# Side-chain swaps in an antibody Fv modelled against a molluscan protein-disulfide reductase

The target was a protein-disulfide reductase from a mollusc, with this sequence: MALEKLSGKVVKKGKDVDLSEFDVVGLYFSAHWCPPCRGFTPELAKFYETPGERAPGTKFEIVFISSDRDQGSFDEYYGEMPWAALKFDERDTKTELAGMFQVRGIPTLVILDGKTGETLDAQARNTVMEMIDAKDFNKDKWGK

The binder was an antibody Fv, which started as: VH: EVQLVESGGGLIQPGGSLRLSCAASGFTFSDYKMSWVRQAPGKGLEWVSVITWDDKAYYADSVKGRFTISRDNSKNTLYLQMNSLRAEDTAVYYCARGFLGLLQYWGQGTLVTVSS VL: DIQMTQSPSSVSASVGDRVTITCRASQGIDDYLAWYQQKPGKAPKLLIYAANYLDSGVPSRFSGSGSGTDFTLTISSLQPEDFATYYCQQSYSSPKATFGPGTKVDIK

Folding the sequences together gives this model.
Amino acid sequence: MALEKLSGKVVKKGKDVDLSEFDVVGLYFSAHWCPPCRGFTPELAKFYETPGERAPGTKFEIVFISSDRDQGSFDEYYGEMPWAALKFDERDTKTELAGMFQVRGIPTLVILDGKTGETLDAQARNTVMEMIDAKDFNKDKWGK
Amino acid sequence: EVQLVESGGGLIQPGGSLRLSCAASGFTFSDYKMSWVRQAPGKGLEWVSVITWDDKAYYADSVKGRFTISRDNSKNTLYLQMNSLRAEDTAVYYCARGFLGLLQYWGQGTLVTVSS
Amino acid sequence: DIQMTQSPSSVSASVGDRVTITCRASQGIDDYLAWYQQKPGKAPKLLIYAANYLDSGVPSRFSGSGSGTDFTLTISSLQPEDFATYYCQQSYSSPKATFGPGTKVDIK
């Protein structure tokens, strides 16, 4: 469902990404013009870079879903991120995903099972902040 | 654990050249902007240069044309080539990993002294 | 270029005091403002970013506020380990960054 809509549309630093390779996929709805997003993105990067307790057993990727207003703003913001992104010209896909997960505001992080597409955590921003504060980066929480 | 370790500082005469290195570990080096920031003795912090993941380089006006930032992703190493050195370039030089205009991780610094 | 100023240049304070440091930008920078702490002989450490977000691991006695041109860093109850120099930094004109001149917090 959500992962099928992303198929063929996700890149990471100019290279195509196959999301089916990952056990856990995060959808990160964000924009550079959004002050709370600029507050959360650095913390999400710390989480992304830190292996879980069961690393390397859990393959984890984040896909940036941009609400920036144009390609230039997208390129500026995404160029700072270490994870994958939905191609900016896929505006219809962005809108479909935002509707599917009832994204009412940004930043929003949704965690999906990478194999089934099942939503594992729809409010994962709070979960990430708790893990960082506790220094407990167990990404396996979202596994089985 | 992100680690950044600068080297290559020393005493050099005005007009001379020096190359600084910054060895990085604990992260995917090729994904990040890397910056140089300097601090003259007893003075504040001054941004010097940044290089993006795709090798676009930017410089402070005070060093433009004299300094060249570069990176070698195969060696996880950031460089600063400093030419036509002046007394006002005397400082501790820090390498830092940039993110959204922030400098989250810093090395210990390496001292460059430009003196006759 | 965006110029950053800080006030005061130094402050003497006692453990337990509330300390407020200000930073001013020469033009509007929205909330693109960070604060760093530096102890003698050490590299700077990020404290606050986006004007009011605490970096992880930073004690809750630190807080930031402001937007536009005027920003503050507040230490609600000064601790012995907080005696240091504090720098603000704008990132509005990325890729350029500009630091303020620093504010030294000394024991009284």
């Amino acid at each position: 469902m959500a992962l099928e809509k992303l198929s063929g549309k996700v890149v990471k630093k100019g290279k195509d990404v196959d999301l089916s390779e990952f056990d856990v996929v995060g959808l990160y709805f964000s924009a550079h013009w959004c002050p709370p997003c600029r507050g959360f993105t650095p913390e999400l990067a710390k989480f992304y870079e830190t292996p879980g307790e069961r690393a390397p057993g859990t393959k984890f990727e984040i896909v940036f879903i941009s609400s920036d207003r144009d390609q230039g703003s997208f390129d500026e913001y995404y160029g700072e991120m270490p994870w994958a992104a939905l191609k900016f010209d896929e505006r219809d896909t962005k809108t479909e995903l935002a509707g599917m997960f009832q994204v009412r505001g940004i930043p929003t992080l949704v965690i999906l099972d990478g194999k089934t597409g099942e939503t594992l955590d729809a409010q994962a921003r709070n979960t990430v902040m708790e893990m960082i504060d506790a220094k407990d980066f167990n990404k396996d929480k979202w596994g089985k | 654990e992100v680690q950044l370790v600068e080297s290559g500082g020393g005493l050099i005469q005005p007009g001379g050249s020096l190359r600084l290195s910054c060895a990085a570990s604990g992260f995917t080096f090729s994904d990040y902007k890397m910056s140089w920031v300097r601090q003259a003795p007893g003075k504040g912090l001054e941004w010097v240069s940044v290089i993006t993941w795709d090798d676009k380089a930017y410089y402070a006006d005070s060093v433009k044309g004299r300094f060249t930032i570069s990176r070698d992703n195969s060696k996880n190493t950031l460089y600063l080539q400093m030419n036509s050195l002046r007394a006002e370039d005397t400082a501790v030089y820090y390498c830092a990993r940039g993110f959204l205009g922030l400098l989250q991780y810093w090395g210990q610094g390496t001292l460059v002294t430009v003196s006759s | 270029d965006i110029q950053m100023t800080q006030s005061p240049s130094s402050v003497s304070a006692s453990v337990g005091d509330r300390v407020t440091i200000t930073c001013r930008a020469s033009q509007g920078i929205d909330d693109y403002l960070a604060w760093y702490q530096q102890k003698p002989g050490k590299a700077p450490k990020l404290l606050i970013y986006a004007a009011n977000y605490l970096d992880s691991g930073v004690p809750s006695r630190f807080s930031g506020s402001g937007s536009g041109t005027d920003f503050t860093l507040t230490i609600s109850s000064l601790q012995p380990e907080d005696f240091a120099t504090y720098y603000c930094q704008q990132s509005y004109s990325s890729p350029k960054a500009t630091f303020g001149p620093g504010t030294k917090v000394d024991i009284k």

The target site was mostly helical, spanning Pro35 to Glu49 and Glu76 to Pro82, and also included Lys12, Lys13 and His32. Numbering ran sequentially along each chain, without an antibody scheme. All structures and binding outcomes were computed, and none was measured.

1. The first design combined heavy-chain Lys33Gln and Leu100Val. Lys33 had formed a salt bridge with target Glu80, while Leu100 lay against Thr41, Pro42, Tyr77 and Glu80. The pair was predicted to weaken binding and was dropped. No reliable pose emerged, so the lost charge and shorter hydrophobic side chain were only possible causes.

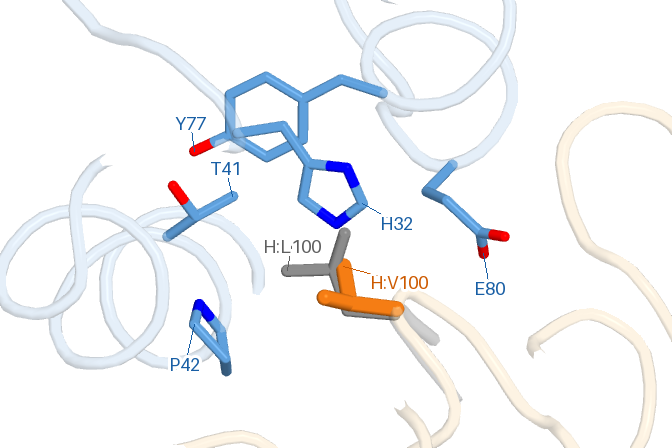
Heavy-chain Leu100Val is overlaid on the earlier pose near Thr41, Pro42, Tyr77 and Glu80, with the old side chain gray, the new one orange and target residues blue. Here and below, any dashes link polar atoms that lie close in one sampled model; only those that persist from model to model count as bonds in the text.

2. Heavy-chain Trp53Gln was paired with light-chain Ala50Thr. The tryptophan had rested on target Lys13, and the alanine had no steady contact. Predicted binding was essentially unchanged, and neither swap was kept. Gln53 hydrogen-bonded to the backbone of target Gly79 and Thr50 grazed Arg38, so polar contact may have offset the lost packing.

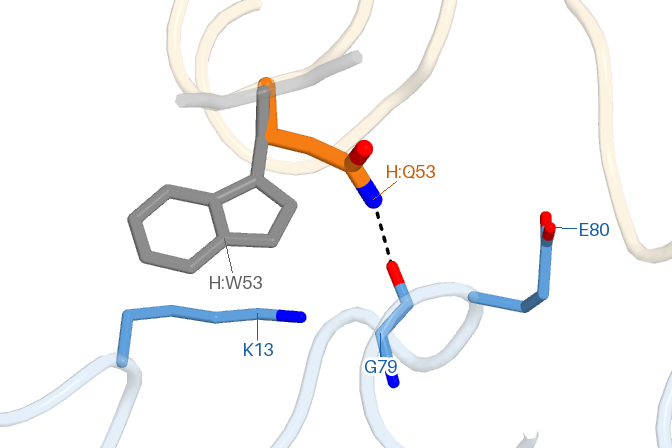
Heavy-chain Trp53Gln is shown with target Lys13, Gly79 and Glu80.

3. Light-chain Ser56Asp replaced a hydroxyl that hydrogen-bonded to target Glu43 and Lys46. This design came out behind in the prediction and was set aside. It could not be placed with confidence, although repulsion between the new carboxylate and Glu43 was a plausible cause.

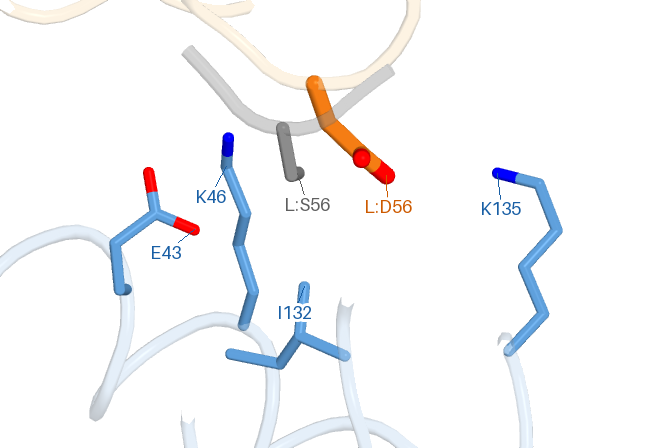
Light-chain Ser56Asp is shown with target Glu43, Lys46, Ile132 and Lys135.

4. Heavy-chain Asp54Asn and light-chain Asp55Gln neutralized two acids. Asp54 had no stable partner, whereas Asp55 formed a salt bridge with target Lys46 while lying near the like-charged Glu43. The predicted effect was negative, leaving the start as the best design so far. The pose was uncertain, but losing the bridge may have outweighed any relief from repulsion.

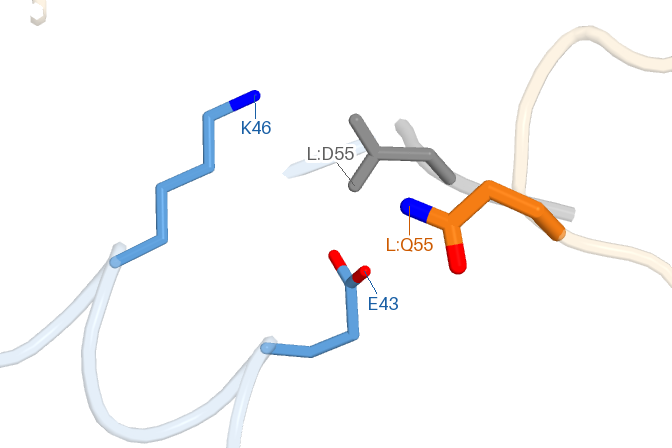
Light-chain Asp55Gln appears beside target Glu43 and Lys46.

5. Heavy-chain Phe99Ile, in CDR-H3, came with light-chain Ser94Arg, in CDR-L3. Phe99 had covered target Thr41, Pro42, Ala45 and Glu80, and Ser94 had no consistent contact. The design was predicted to bind far better, and both swaps were carried forward. Ile99 retained the packing except at Ala45, and Arg94 formed a salt bridge with target Glu76. The new charge pair, a better aliphatic fit, or both could have been responsible.

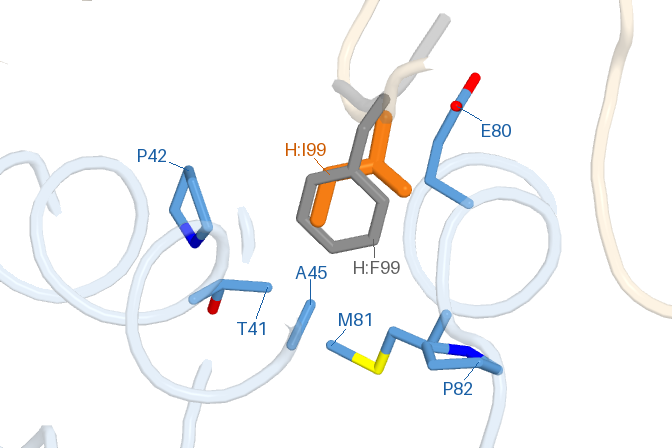
Heavy-chain Phe99Ile is shown among target Thr41, Pro42, Ala45 and Glu80.

6. Heavy-chain Arg97Tyr and light-chain Tyr53Met altered a salt bridge to target Glu49 and packing against Gly39, respectively. The prediction stayed level with the best design so far, and neither swap was retained. Tyr97 made no steady contact, but Met53 still covered Gly39. New contacts elsewhere, including a hydrogen bond from heavy-chain Thr28 to target Glu49, may have compensated.

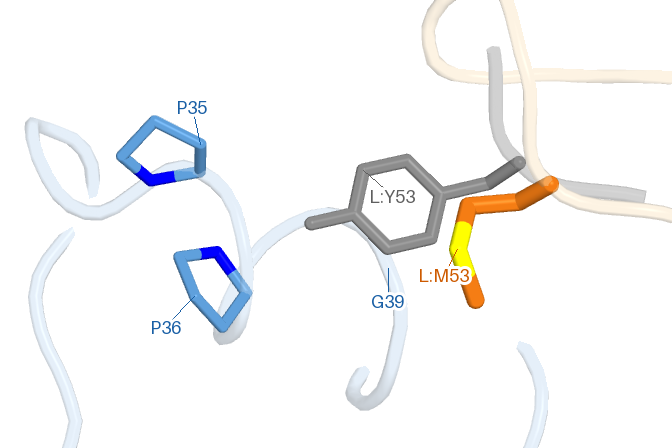
Light-chain Tyr53Met appears with target Pro35, Pro36 and Gly39.

7. Heavy-chain Leu102Ile changed a CDR-H3 residue that lay against target Pro42. It was expected to enhance affinity and joined the best design so far. Ile102 only brushed Pro42 in this model, so the contacts did not explain the gain.

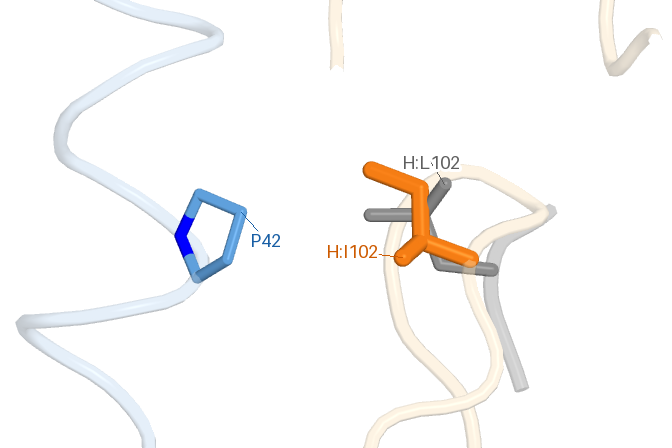
Heavy-chain Leu102Ile is shown beside target Pro42.

8. Light-chain Asp31Glu lengthened the CDR-L1 acid that paired with target Arg38. The swap was expected to reduce affinity and was discarded. Glu31 kept the salt bridge and added packing against Arg38, and light-chain Tyr32 gained a hydrogen bond to target His32, but heavy-chain Ile99 lost contact with target Thr41. The extra length may have shifted the fit.

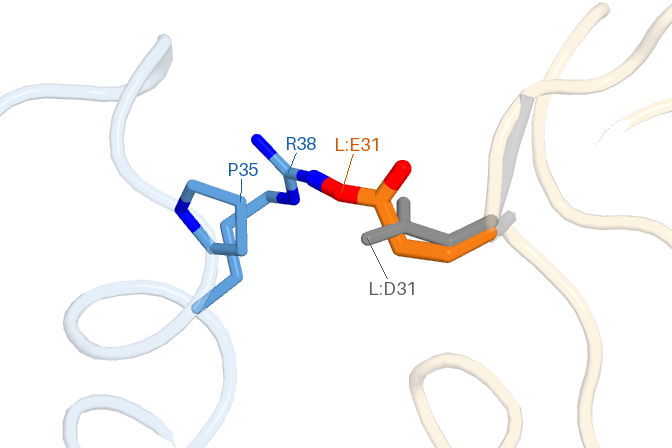
Light-chain Asp31Glu is shown with target Pro35 and Arg38.

9. Light-chain Ala97Leu enlarged a CDR-L3 residue with no steady target contact. The predicted effect was neutral, and alanine stayed. Although light-chain Tyr32 gained a hydrogen bond to target His32, the leucine found no partner, which probably explained its small influence.

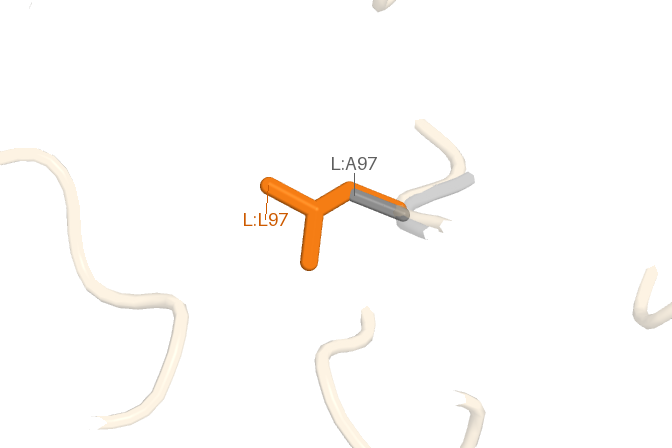
Light-chain Ala97Leu is shown with no target residue close enough to draw.

10. Heavy-chain Asp31Leu replaced a CDR-H1 acid that formed a salt bridge with target Lys12, touched Pro82 and sat near Glu49. It came out ahead in the prediction and was carried forward. Leu31 packed against target Lys12, Lys13 and Pro82, and heavy-chain Ile102 settled onto target Pro42. Relief from repulsion by Glu49, together with nonpolar contact along the lysines, probably outweighed the lost bridge.

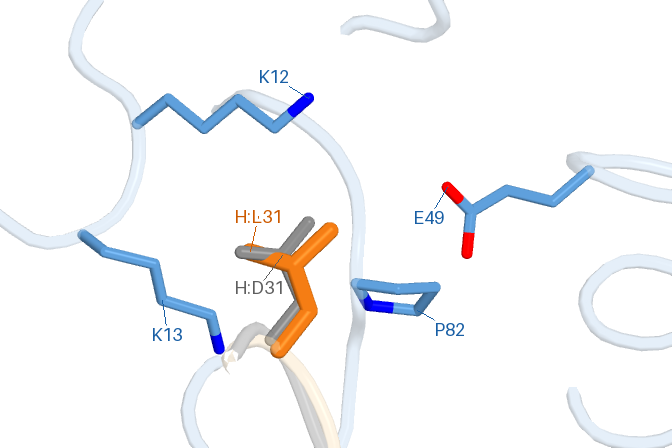
Heavy-chain Asp31Leu appears among target Lys12, Lys13, Glu49 and Pro82.

11. Heavy-chain Tyr32Lys replaced a residue that hydrogen-bonded to target Glu49 and rested on Pro82. The design was predicted to bind worse, so tyrosine remained. Heavy-chain Lys32 and Arg97 both formed salt bridges with Glu49, but heavy-chain Thr28 lost the hydrogen bonds it had by then made to that acid, and Leu31 left target Lys12. Charge pairing apparently could not replace these contacts and the ring's packing.

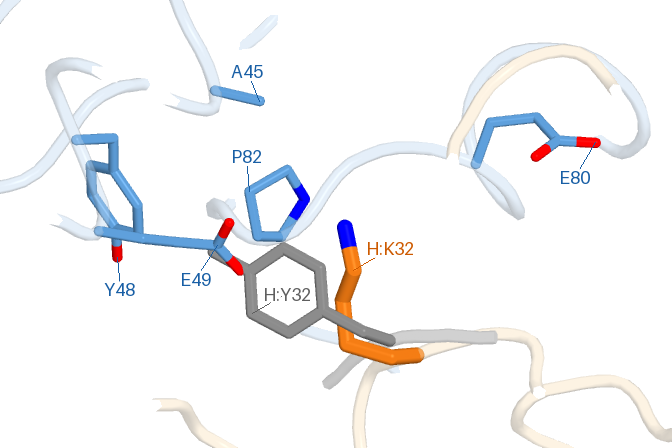
Heavy-chain Tyr32Lys is shown with target Ala45, Tyr48, Glu49 and Pro82.

12. Light-chain Tyr32Gln removed a ring that lay against target His32 and Arg38. Predicted binding held steady, and the swap was not adopted. Gln32 still packed against Arg38, suggesting that this position did not require an aromatic side chain.

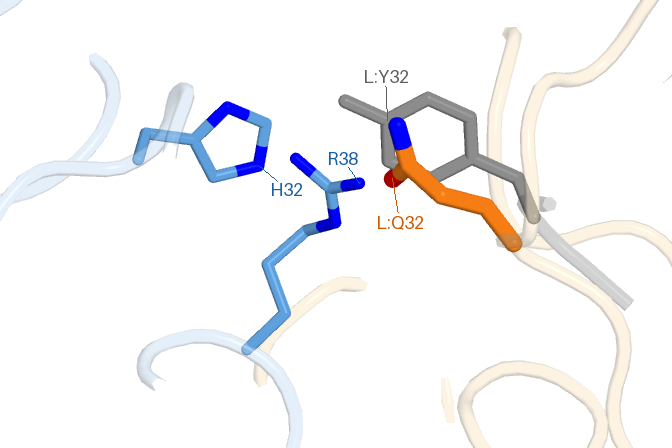
Light-chain Tyr32Gln appears beside target His32 and Arg38.

13. Light-chain Asp55Ile and Arg94Ser replaced the salt-bridge partners of target Lys46 and Glu76, respectively. Together they were predicted to weaken binding greatly, and both were rejected. Ile55 merely grazed target Glu43, and Ser94 scarcely reached Glu80. The two lost bridges were the likely cause, despite new ones elsewhere, but their shares could not be separated.

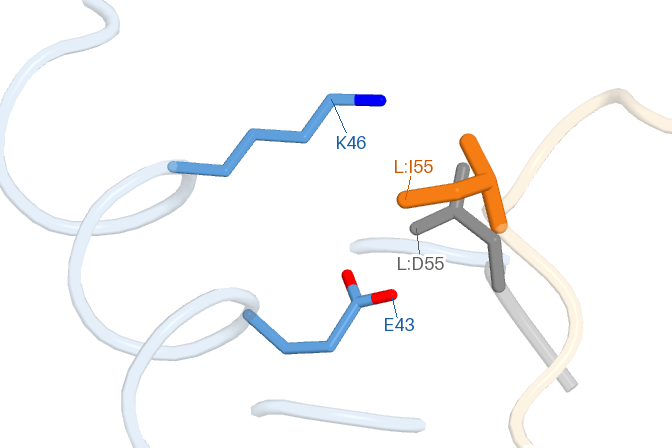
Light-chain Asp55Ile is shown with target Glu43 and Lys46.

14. Heavy-chain Tyr105Glu accompanied light-chain Ser56Met. Tyr105 had lightly touched target Lys46, while Ser56 hydrogen-bonded to Glu43 and Lys46. This design fell far behind in the prediction and was dropped. Glu105 made no lasting contact, and Met56 exchanged the hydrogen bonds for packing against target Lys46, Ile132 and Phe137. As with Ser56Asp, losing the small hydroxyl side chain may have mattered, although Glu105 could also have contributed.

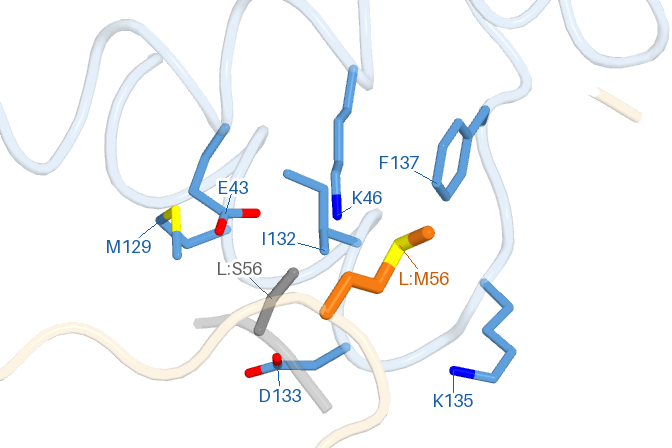
Light-chain Ser56Met appears among target Glu43, Lys46, Ile132 and Phe137.

15. Light-chain Asp31Thr and Asp55Gln replaced the acids paired with target Arg38 and Lys46, respectively. The predicted effect was negative, and neither was kept. Thr31 hydrogen-bonded to Arg38, Gln55 only skimmed target Glu43, and heavy-chain Ile99 lost its contact with target Thr41. Neutral side chains seemed poor substitutes for one or both salt bridges, even though other bridges formed.

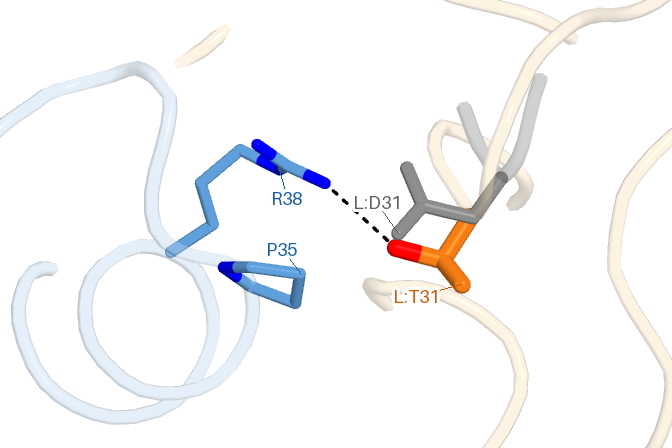
Light-chain Asp31Thr is shown with target Pro35 and Arg38.

The best design overall was design 10, carrying heavy-chain Asp31Leu, Phe99Ile and Leu102Ile with light-chain Ser94Arg. It had a confidently modelled interface and was predicted to bind far better than the start.

Its sequence was: VH: EVQLVESGGGLIQPGGSLRLSCAASGFTFSLYKMSWVRQAPGKGLEWVSVITWDDKAYYADSVKGRFTISRDNSKNTLYLQMNSLRAEDTAVYYCARGILGILQYWGQGTLVTVSS VL: DIQMTQSPSSVSASVGDRVTITCRASQGIDDYLAWYQQKPGKAPKLLIYAANYLDSGVPSRFSGSGSGTDFTLTISSLQPEDFATYYCQQSYSRPKATFGPGTKVDIK

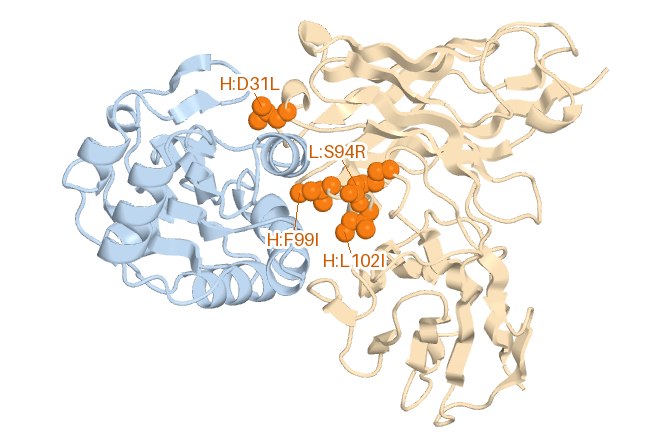
The whole final complex is shown with the target pale blue, the binder pale orange and the side chains that differ from the start as orange spheres.

Against this target, the predictions favored an aliphatic core of heavy-chain Ile99, Leu100 and Ile102 over the patch formed by target Thr41, Pro42 and Glu80. They also favored leucine over aspartate at heavy-chain position 31, near target Glu49 and Pro82, and tyrosine over lysine at position 32. Around this core, the preferred design matched charges: heavy-chain Lys33 with target Glu80, and light-chain Asp31, Asp55 and Arg94 with target Arg38, Lys46 and Glu76, respectively. Light-chain Ser56 supplied a small hydroxyl to target Glu43 and Lys46. Support for the binder's Lys33, Ile99, Leu100, Asp55 and Arg94 came only from paired swaps.

Heavy-chain positions 53 and 97 and light-chain positions 32, 50, 53 and 97 tolerated the swaps tried. The predictions argued against replacing light-chain Ser56, lengthening light-chain Asp31, neutralizing light-chain Asp55, or trading the ring of heavy-chain Tyr32 for a positive charge.